# Fitting a minibinder to molybdenum cofactor guanylyltransferase

How can a small protein cover greasy side chains while satisfying the polar groups between them? That is the problem at this site on molybdenum cofactor guanylyltransferase from Alphaproteobacteria, where an exposed N-terminal segment lies beside a helix bearing aromatic rings, lysines and an asparagine. All structures and binding effects here come from a computer model, with nothing measured.

Target sequence: MIYNSLCIIIAGGKGSRLDGKGKLNQTFKNNKTLLEQVYNKVKNQFTYVAVNVNSKKSSTKLKLEIVYDRFSDNIGPLAGIHAALCLGNEKLGENGYVCVVPVDTPFLPKDLGKRFYNNIFKNNSEVVFARSGNRVHPTVGLWKNNIKTKLEYSINKGIRKIDKFTASLKVSYEEWTINKIDPFYNINNHEDLNKAKKMTTFFK

Starting binder, 83 residues: MVKLKVKKEKFKDSTIYEIDVDGEKKIVEVESKQIHIYVEDDGEEASVNVFIRSDKNVFKFVFKLKDKKNLFKLGKKAHKLSN

Backbone model:
């Protein structure tokens, strides 16, 4: 547990077969939703946990604080990050931090908060992203809350991609070893979902 | 409750920090204005973690806590003492 810390689960998005009406309520394992699986990974690491959605629908099973996008649905992943920074500033002020994780990563590590806080303070970075298997996972990161104004400016200039926005920021990375299951394996479709279910059964 | 205090004294281009956690003191002189403090419980130990940054160096101090009472309030105080 990192005391006085915030994590936002990004549950908004478009385009995938899981991204329809069911992504928040998509069953993964033991009759638990993807949202429940991700929440169980972060609930003991962060003091406050909220869910970002792009519409006014709420979670059906978890009574979590809901944060809506303040930008239109057309801007992609930066809208959810912006909503997270807004709540981060409201709860923790501009010198605080917000951890952002997607709802489609059910295998998140139990040391995510510990390693992110140590990394971002050690490097004095504006954001730290997760890495595994020689890949950056820009949807899993800890962001300094004071970058909200820079993000708003970039969105208003037409920037839509995380990598383009962060090109001007001080970025650091935290590497996790893949032992059996990639802790940042994401589920974008039914094939990914089936593979994830098989991996949890096989590696038990 | 765990007593967390930070004293700082500016002297020319340096700042002298005294960090006191339940009477355990660390004193450092650095060319810096940045201190970051957070409270962690990793399931085995609770600790106050202090980063003091200069242009050239990062100092980290870890104060292991004897008890886990009021860690939420301590976390808020640690954040307030950070800059």
């Amino acid at each position: 547990m990192i005391y006085n810390s915030l994590c936002i689960i990004i549950a908004g998005g478009k385009g995938s077969r899981l991204d329809g009406k069911g992504k928040l309520n998509q069953t993964f394992k033991n009759n638990k939703t993807l949202l429940e699986q991700v929440y169980n990974k972060v609930k003991n690491q962060f003091t406050y946990v909220a869910v970002n959605v792009n519409s006014k629908k709420s979670s059906t099973k978890l009574k979590l604080e809901i944060v809506y996008d303040r930008f239109s649905d057309n801007i992609g992943p930066l809208a959810g990050i912006h909503a997270a920074l807004c709540l981060g500033n409201e709860k923790l002020g501009e010198n605080g931090y917000v951890c952002v994780v997607p709802v489609d990563t059910p295998f998140l590590p139990k040391d995510l908060g510990k390693r992110f806080y140590n990394n971002i303070f050690k490097n004095n970075s504006e954001v730290v992203f997760a890495r595994s298997g020689n890949r950056v996972h820009p949807t899993v990161g800890l962001w300094k809350n004071n970058i909200k104004t820079k993000l708003e400016y970039s969105i208003n200039k037409g920037i839509r991609k995380i990598d383009k926005f962060t090109a001007s920021l001080k970025v650091s990375y935290e590497e996790w070893t893949i032992n059996k299951i990639d802790p940042f394996y994401n589920i974008n479709n039914h094939e990914d979902l089936n593979k994830a279910k098989k991996m949890t059964t096989f590696f038990k | 409750m765990v007593k967390l205090k930070v004293k700082k004294e500016k002297f020319k281009d340096s700042t002298i920090y005294e960090i006191d956690v339940d009477g355990e003191k660390k004193i450092v002189e650095v060319e810096s204005k940045q201190i970051h403090i957070y409270v962690e419980d990793d399931g085995e130990e609770a600790s106050v973690n202090v980063f003091i940054r200069s242009d050239k160096n990062v100092f980290k101090f870890v104060f292991k806590l004897k008890d886990k009472k009021n860690l939420f309030k301590l976390g808020k105080k640690a954040h307030k003492l950070s800059n």

The binder's fourth strand pairs with the backbone of target Met1 and Tyr3, its sheet covers target Phe121, and its helix rests against target Tyr3. Each design is built on and compared with the reference, the best sequence so far. Replacements are always in the binder.

## Glycine 75 to leucine

Q: Gly75, in the binder's helix, only grazes target Tyr3 and Asn4. What happens with leucine here?

A: Predicted affinity is far lower, and the model cannot place the binder reliably. Glycine probably lets the helix approach more closely than a bulky side chain allows.

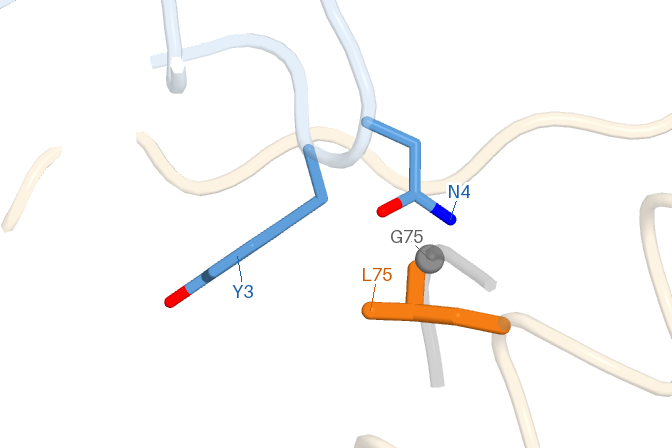
Glycine 75 to leucine beside target Tyr3 and Asn4, with the old side chain gray, the new one orange and target residues blue. The close-ups each come from a single predicted structure, whose polar contacts are dashed; some don't hold up in repeat predictions, and the text doesn't count them.

## Phenylalanine 51 to tyrosine, phenylalanine 72 to leucine

Q: Phe51, on the binder's fifth strand, lies against target Asn118, Phe121 and Lys122. Its helix residue Phe72 touches target Tyr3 and Thr47. How do tyrosine and leucine fare?

A: The pair comes out ahead in the prediction and becomes the reference. Tyr51 keeps the ring contacts with target Phe121 and Lys122 and hydrogen-bonds to Asn118. Leu72 meets target Asn4 and Thr47, and binder Lys76 now reaches Asn4. The added hydrogen bond or a better-seated helix could explain the gain.

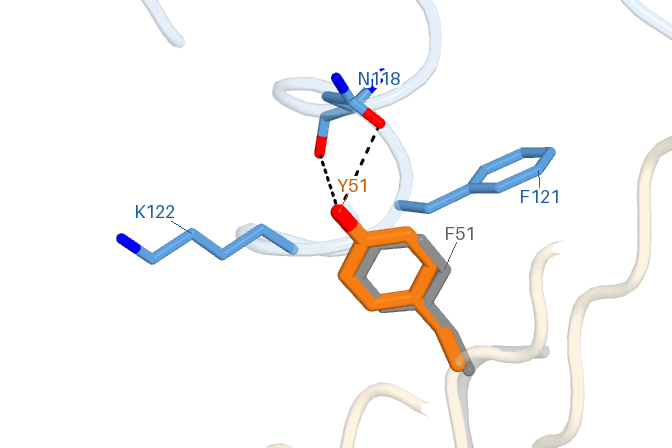
Phenylalanine 51 to tyrosine, with target Asn118, Phe121 and Lys122.

## Lysine 76 to glutamate

Q: Binder Lys76 leans from the helix onto target Asn4. Does reversing its charge matter?

A: The replacement is predicted to be harmless but no improvement, so the reference stays. Glu76 touches the same neutral residue, which suggests that the sign of the charge matters little.

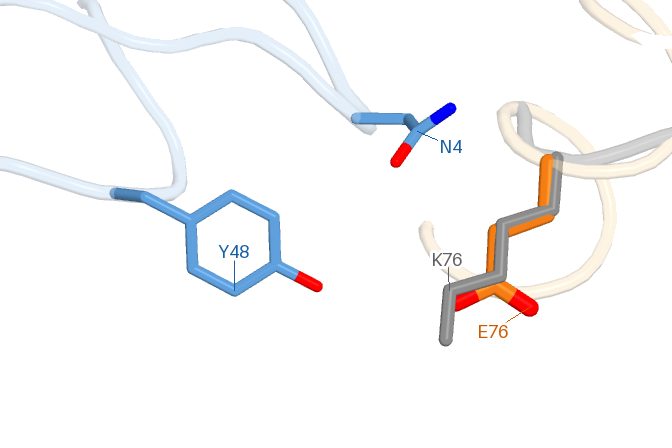
Lysine 76 to glutamate, with target Asn4 and Tyr48.

## Histidine 36 to valine, leucine 72 to tryptophan

Q: His36, on the binder's fourth strand, touches target Phe121, while Leu72 meets target Asn4 and Thr47. What do valine and tryptophan bring?

A: The calculation disfavors them. Val36 still touches Phe121, and Trp72 contacts target Tyr3, Thr47 and Tyr48. However, binder Gln34, Tyr51 and Lys76 lose their links to target Asn124, Lys122 and Asn4, respectively. The large ring may shift the binder, though valine could also contribute.

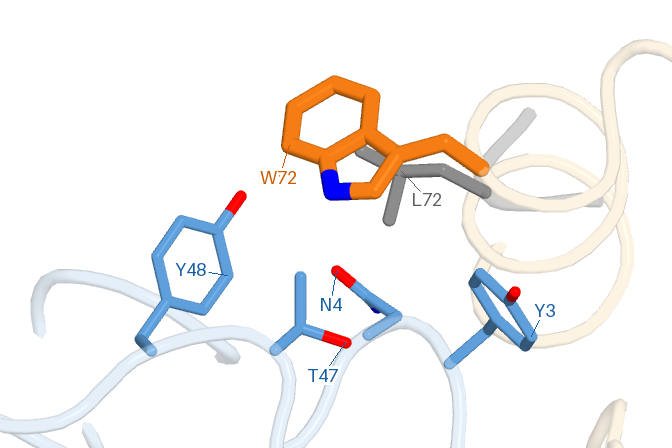
Leucine 72 to tryptophan, with target Tyr3, Asn4, Thr47 and Tyr48.

## Leucine 72 to methionine

Q: Can flexible methionine improve on binder Leu72 against target Asn4 and Thr47?

A: It comes out behind in the prediction. Met72 keeps both neighbors and adds target Tyr3 and Tyr48, so the contacts do not explain the loss. Touching more residues need not mean fitting better.

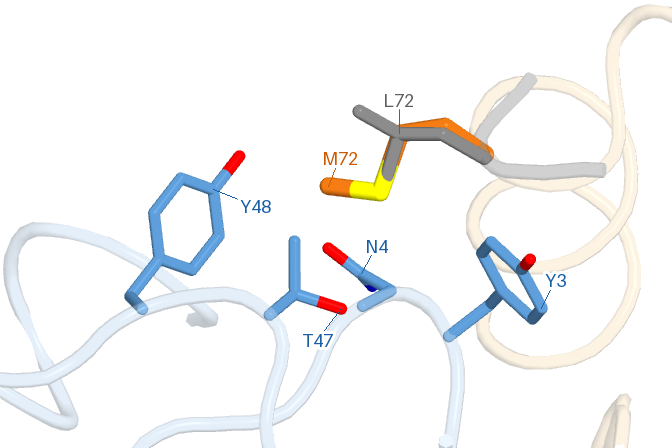
Leucine 72 to methionine, with target Tyr3, Asn4, Thr47 and Tyr48.

## Leucine 71 to asparagine, leucine 72 to isoleucine

Q: In the binder's helix, Leu71 covers target Tyr3, and Leu72 touches target Asn4 and Thr47. What follows from asparagine and isoleucine?

A: They are predicted to be very harmful, leaving no trustworthy binding arrangement. Polar asparagine is probably a poor cover for an aromatic ring, and isoleucine branches close to the helix backbone. Either could be responsible.

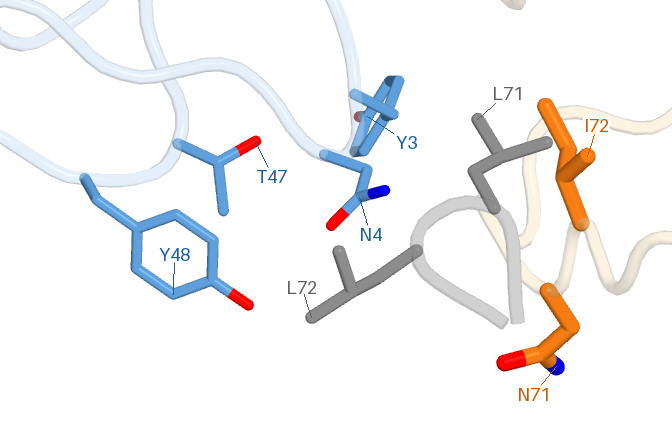
Leucine 71 to asparagine and leucine 72 to isoleucine, overlaid on the reference pose with target Tyr3, Asn4, Thr47 and Tyr48.

## Glutamate 40 to aspartate, leucine 71 to proline

Q: Glu40, on the binder's fourth strand, touches target Ile2 and forms a salt bridge with Lys114. Binder Leu71 covers target Tyr3. How does the design respond to aspartate and proline?

A: Predicted affinity is much lower, and the binder's placement becomes uncertain. Proline tends to disrupt helices and gives up leucine's reach, making it the likelier cause, although this design cannot separate the two.

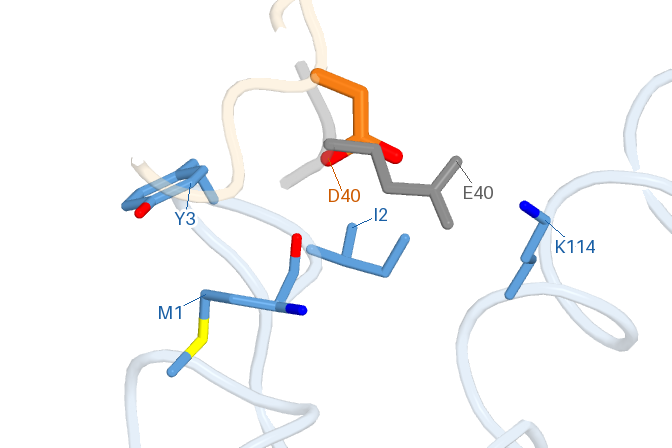
Glutamate 40 to aspartate, overlaid on the reference pose with target Met1, Ile2, Tyr3 and Lys114.

## Tyrosine 38 to arginine, leucine 72 to methionine

Q: Tyr38, on the binder's fourth strand, touches target Ile2, Tyr117 and Phe121 and hydrogen-bonds to Asn118. What if it becomes arginine while Leu72, beside target Asn4 and Thr47, becomes methionine?

A: The prediction is about level, and the reference stands. Arg38 keeps target Tyr117 and Asn118 but loses Ile2 and Phe121, while Met72 adds target Tyr48. Binder Gln34 and Arg53 move onto Phe121, and other contacts fade. Since methionine alone was disfavored, this rearrangement may compensate for it.

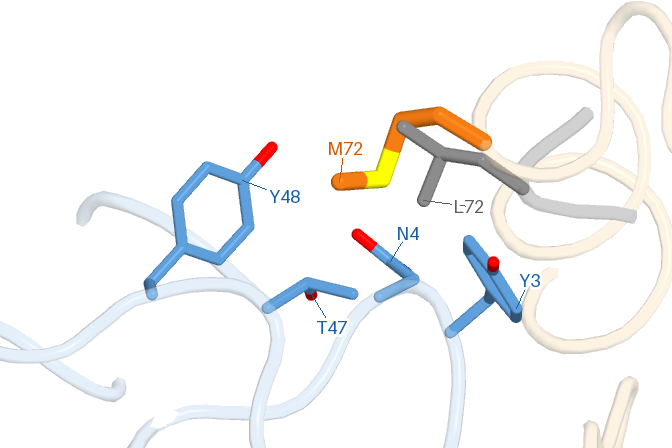
Leucine 72 to methionine, with target Tyr3, Asn4, Thr47 and Tyr48.

## Valine 39 to leucine, leucine 72 to lysine

Q: Binder Val39 pairs its backbone with target Tyr3 and touches that residue's side chain. Binder Leu72 meets target Asn4 and Thr47. How do leucine and lysine compare?

A: This design is disfavored by the calculation. Leu39 preserves the pairing, but Lys72 trades Asn4 and Thr47 for Tyr3, and binder Lys76 leaves Asn4. Looser helix contact is plausible, as is a cost from losing valine's preference for strands.

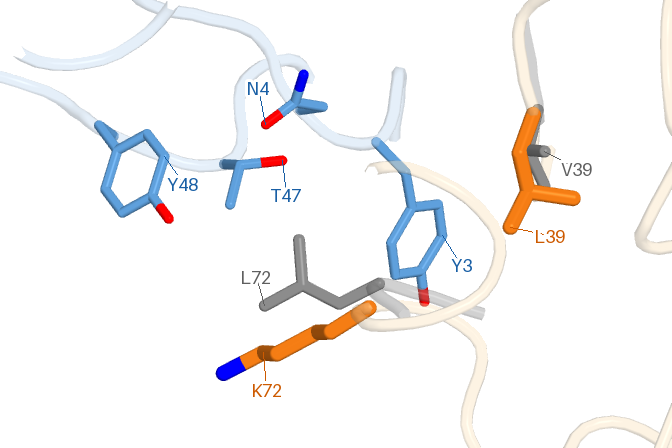
Valine 39 to leucine and leucine 72 to lysine, with target Tyr3, Asn4, Thr47 and Tyr48.

## Valine 39 to methionine

Q: What does methionine alone do in place of binder Val39, the strand partner of target Tyr3?

A: Predicted affinity is lower. Met39 retains both the backbone bonding and the side-chain contact, so no lost interaction accounts for it. Valine's branching may hold the strand in shape better than methionine or leucine can.

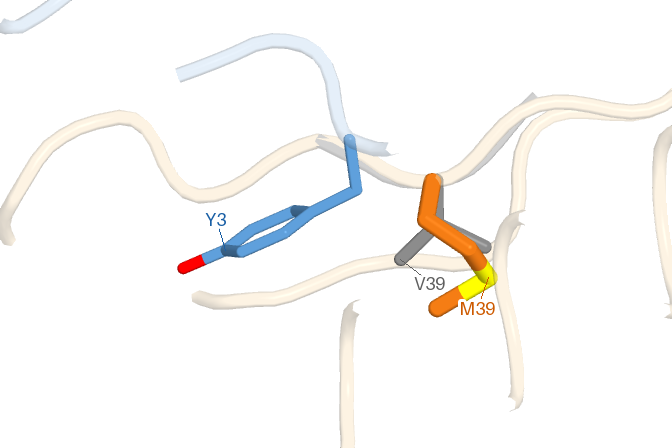
Valine 39 to methionine, with target Tyr3.

## Glutamate 40 to tryptophan

Q: Binder Glu40 touches target Ile2 and pairs its charge with target Lys114. What happens with an uncharged tryptophan?

A: The calculation shows little difference, and the reference is kept. Trp40 rests against both residues without a salt bridge. Binder Asp42 also loses its bridge to Lys114, and binder Lys60 its hydrogen bond to target Asn118. Nonpolar contact may offset these losses.

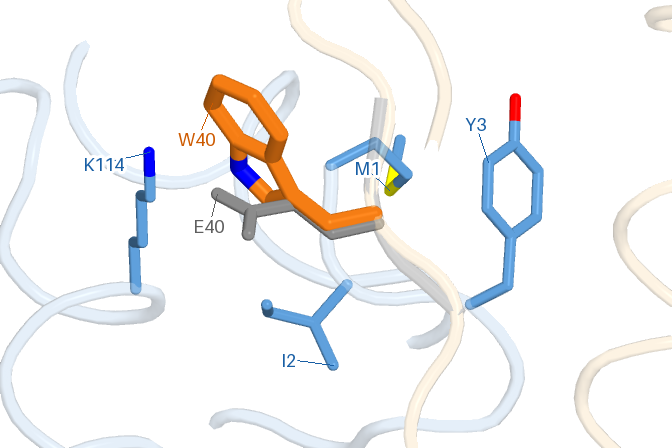
Glutamate 40 to tryptophan, with target Met1, Ile2, Tyr3 and Lys114.

## Glutamine 34 to lysine, histidine 36 to asparagine

Q: On the binder's fourth strand, Gln34 hydrogen-bonds to target Asn124 and His36 touches target Phe121. What is the effect of lysine and asparagine?

A: Together they are predicted to be harmless, with no gain to carry forward. Asn36 still touches Phe121. Lys34 contacts Asn124 without the hydrogen bond and sits near the like charge of target Lys144. This edge of the interface seems forgiving.

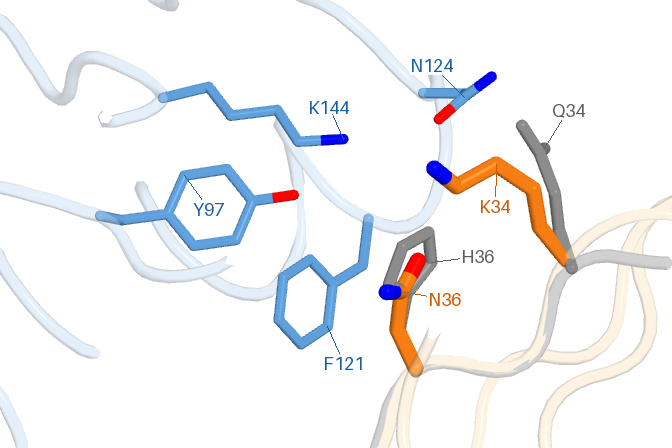
Glutamine 34 to lysine and histidine 36 to asparagine, with target Tyr97, Phe121, Asn124 and Lys144.

## Valine 58 to threonine, leucine 71 to asparagine

Q: Val58, on the binder's sixth strand, just brushes target Lys122, and binder Leu71 covers target Tyr3. How do threonine and asparagine fare?

A: They come out far behind in the prediction, with no dependable model of the complex. Every design that replaces Leu71 has ended this way, suggesting that its cover of Tyr3 matters, although it is never replaced alone.

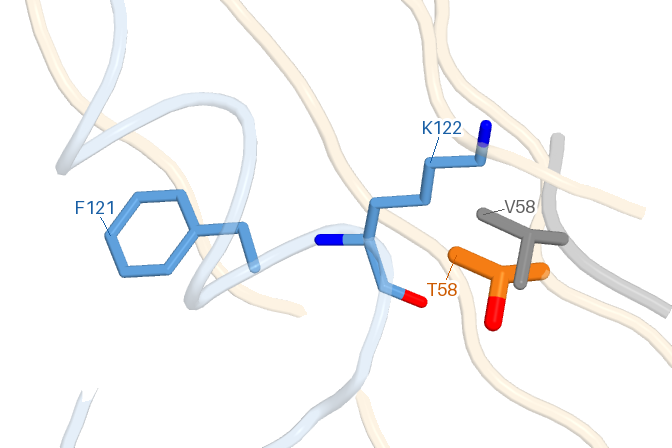
Valine 58 to threonine, overlaid on the reference pose with target Phe121 and Lys122.

## Tyrosine 38 to phenylalanine

Q: Binder Tyr38 sits among target Ile2, Tyr117 and Phe121 and hydrogen-bonds to Asn118. What does removing its hydroxyl do?

A: Predicted affinity is higher, and this design becomes the reference. Phe38 keeps the nonpolar contacts and gives up the hydrogen bond. In this greasy patch, the bond may not repay the cost of taking a polar group out of water.

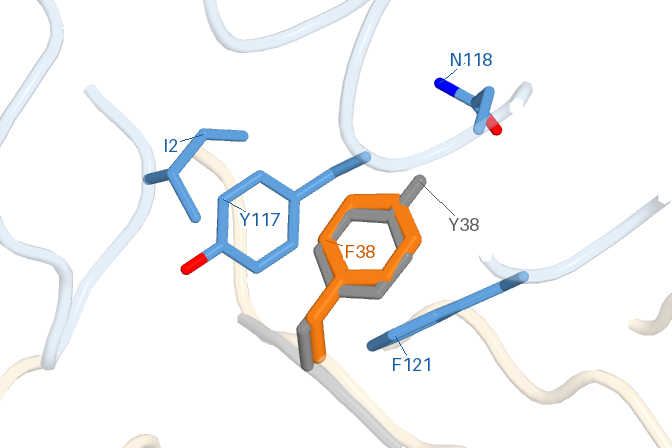
Tyrosine 38 to phenylalanine, with target Ile2, Tyr117, Asn118 and Phe121.

## Tyrosine 51 to methionine, lysine 76 to serine

Q: Binder Tyr51 hydrogen-bonds to target Asn118 and lies against Phe121 and Lys122. Binder Lys76 touches target Asn4. Where do methionine and serine leave the design?

A: It is strongly disfavored by the calculation. Met51 retains only Phe121, Ser76 hardly reaches Asn4, and binder Phe38 loses target Tyr117 and Phe121. The ring at position 51 may support the whole aromatic cluster, but serine's share is unresolved.

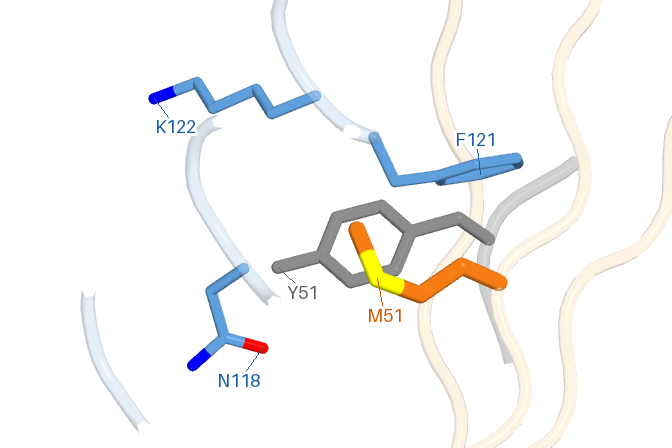
Tyrosine 51 to methionine, with target Asn118, Phe121 and Lys122.

## Phenylalanine 38 to leucine, histidine 79 to valine

Q: Binder Phe38 touches target Ile2, Tyr117 and Phe121. His79, in the binder's helix, hydrogen-bonds to the backbone of target Leu92 and touches Asn95. What comes of leucine and valine?

A: The pair is predicted to be harmful. Leu38 keeps the same neighbors, while Val79 exchanges histidine's partners for target Asn4. Binder Glu40 and Asp42 lose their salt bridges to target Lys114. The missing polar links or leucine's smaller surface could be the cause.

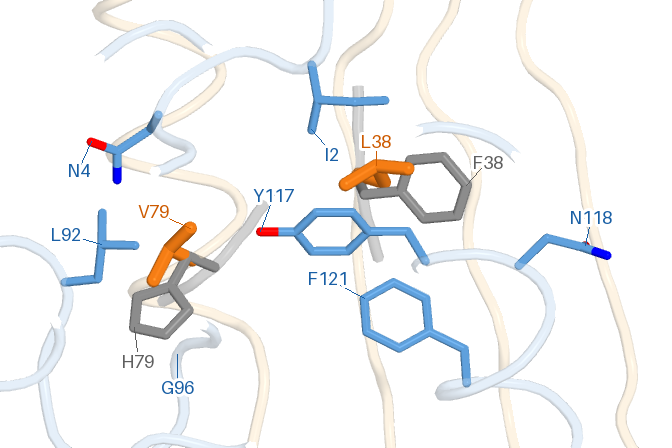
Phenylalanine 38 to leucine and histidine 79 to valine, with target Ile2, Asn4, Leu92, Gly96, Tyr117, Asn118 and Phe121.

## Glutamate 40 to aspartate

Q: Binder Glu40 lies along target Ile2 and Lys114, forming a salt bridge with the lysine. What does shortening it do on its own?

A: Predicted affinity is about unchanged, and the reference remains. Asp40 keeps the salt bridge but loses the packing, apparently at little cost. This points further toward proline in the earlier pairing.

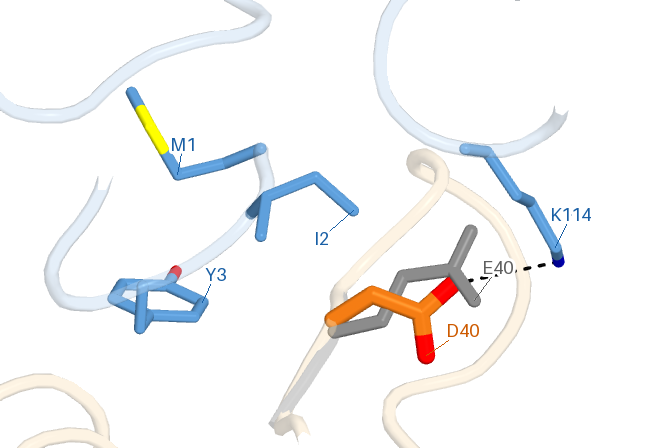
Glutamate 40 to aspartate, with target Met1, Ile2, Tyr3 and Lys114.

## Glutamate 40 to isoleucine, arginine 53 to valine

Q: Binder Glu40 contacts target Ile2 and Lys114. Arg53, on the binder's fifth strand, hydrogen-bonds to the backbone of target Lys122, touches Asn124 and lies near Lys170. How do isoleucine and valine perform?

A: They are predicted to be helpful and give the new reference. Ile40 rests against Ile2 and Lys114 without a salt bridge, while Val53 makes only faint contact. Binder His36 takes over from Gln34 in hydrogen-bonding to target Asn124. Both new residues suit strands, and removing arginine may ease repulsion from Lys170, but neither can be credited alone.

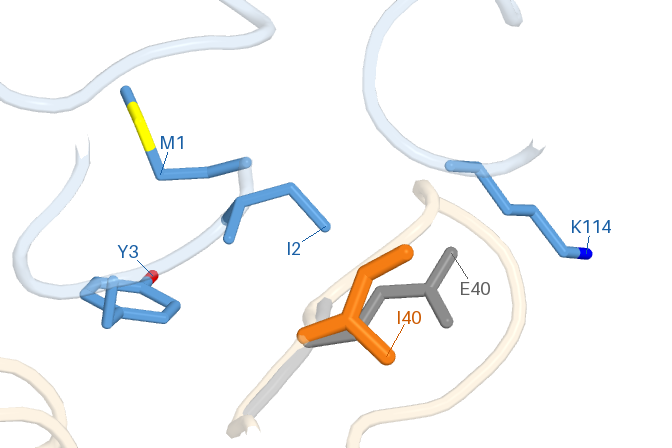
Glutamate 40 to isoleucine, with target Met1, Ile2, Tyr3 and Lys114.

## What this target wants

The best design carries Phe38, Ile40, Tyr51, Val53 and Leu72. Its predicted affinity is far higher than the starting binder's, and its interface is modelled with confidence.

Final sequence: MVKLKVKKEKFKDSTIYEIDVDGEKKIVEVESKQIHIFVIDDGEEASVNVYIVSDKNVFKFVFKLKDKKNLLKLGKKAHKLSN

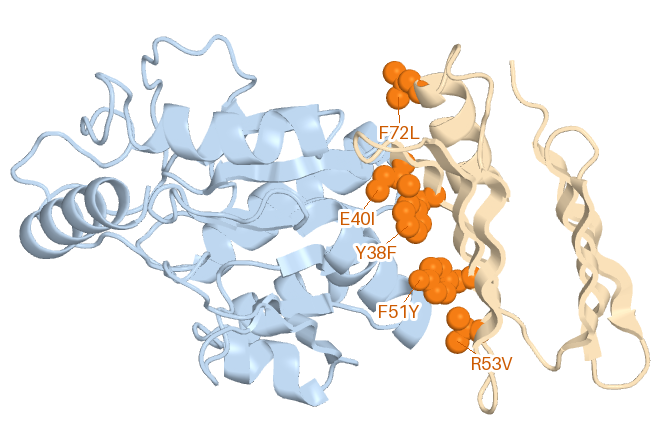
The final complex, with the target pale blue, the binder pale orange and side chains that differ from the start as orange spheres.

Along the target's N-terminus, the predictions favor backbone pairing by binder Val39 and Asp41, with Leu71 over target Tyr3, tiny Gly75 nearby and Leu72 against target Asn4 and Thr47. On the target's helix they favor aromatic rings: nonpolar Phe38 among target Ile2, Tyr117 and Phe121, and Tyr51 offering a hydroxyl to target Asn118.

Binder position 40 accepts acidic or nonpolar side chains, and isoleucine there does best when paired with small, uncharged Val53. Binder Asp42 supplies a salt bridge to target Lys114, and His79 a hydrogen bond to the backbone of target Leu92. Positions 34, 36 and 76 tolerate some polar substitutions.

The predictions argue against bulk at binder position 75 and longer side chains at 39. With less certainty, because these mostly come in pairs, they also disfavor asparagine or proline at 71, large or long residues at 72, and losing the ring at 51 or the histidine at 79.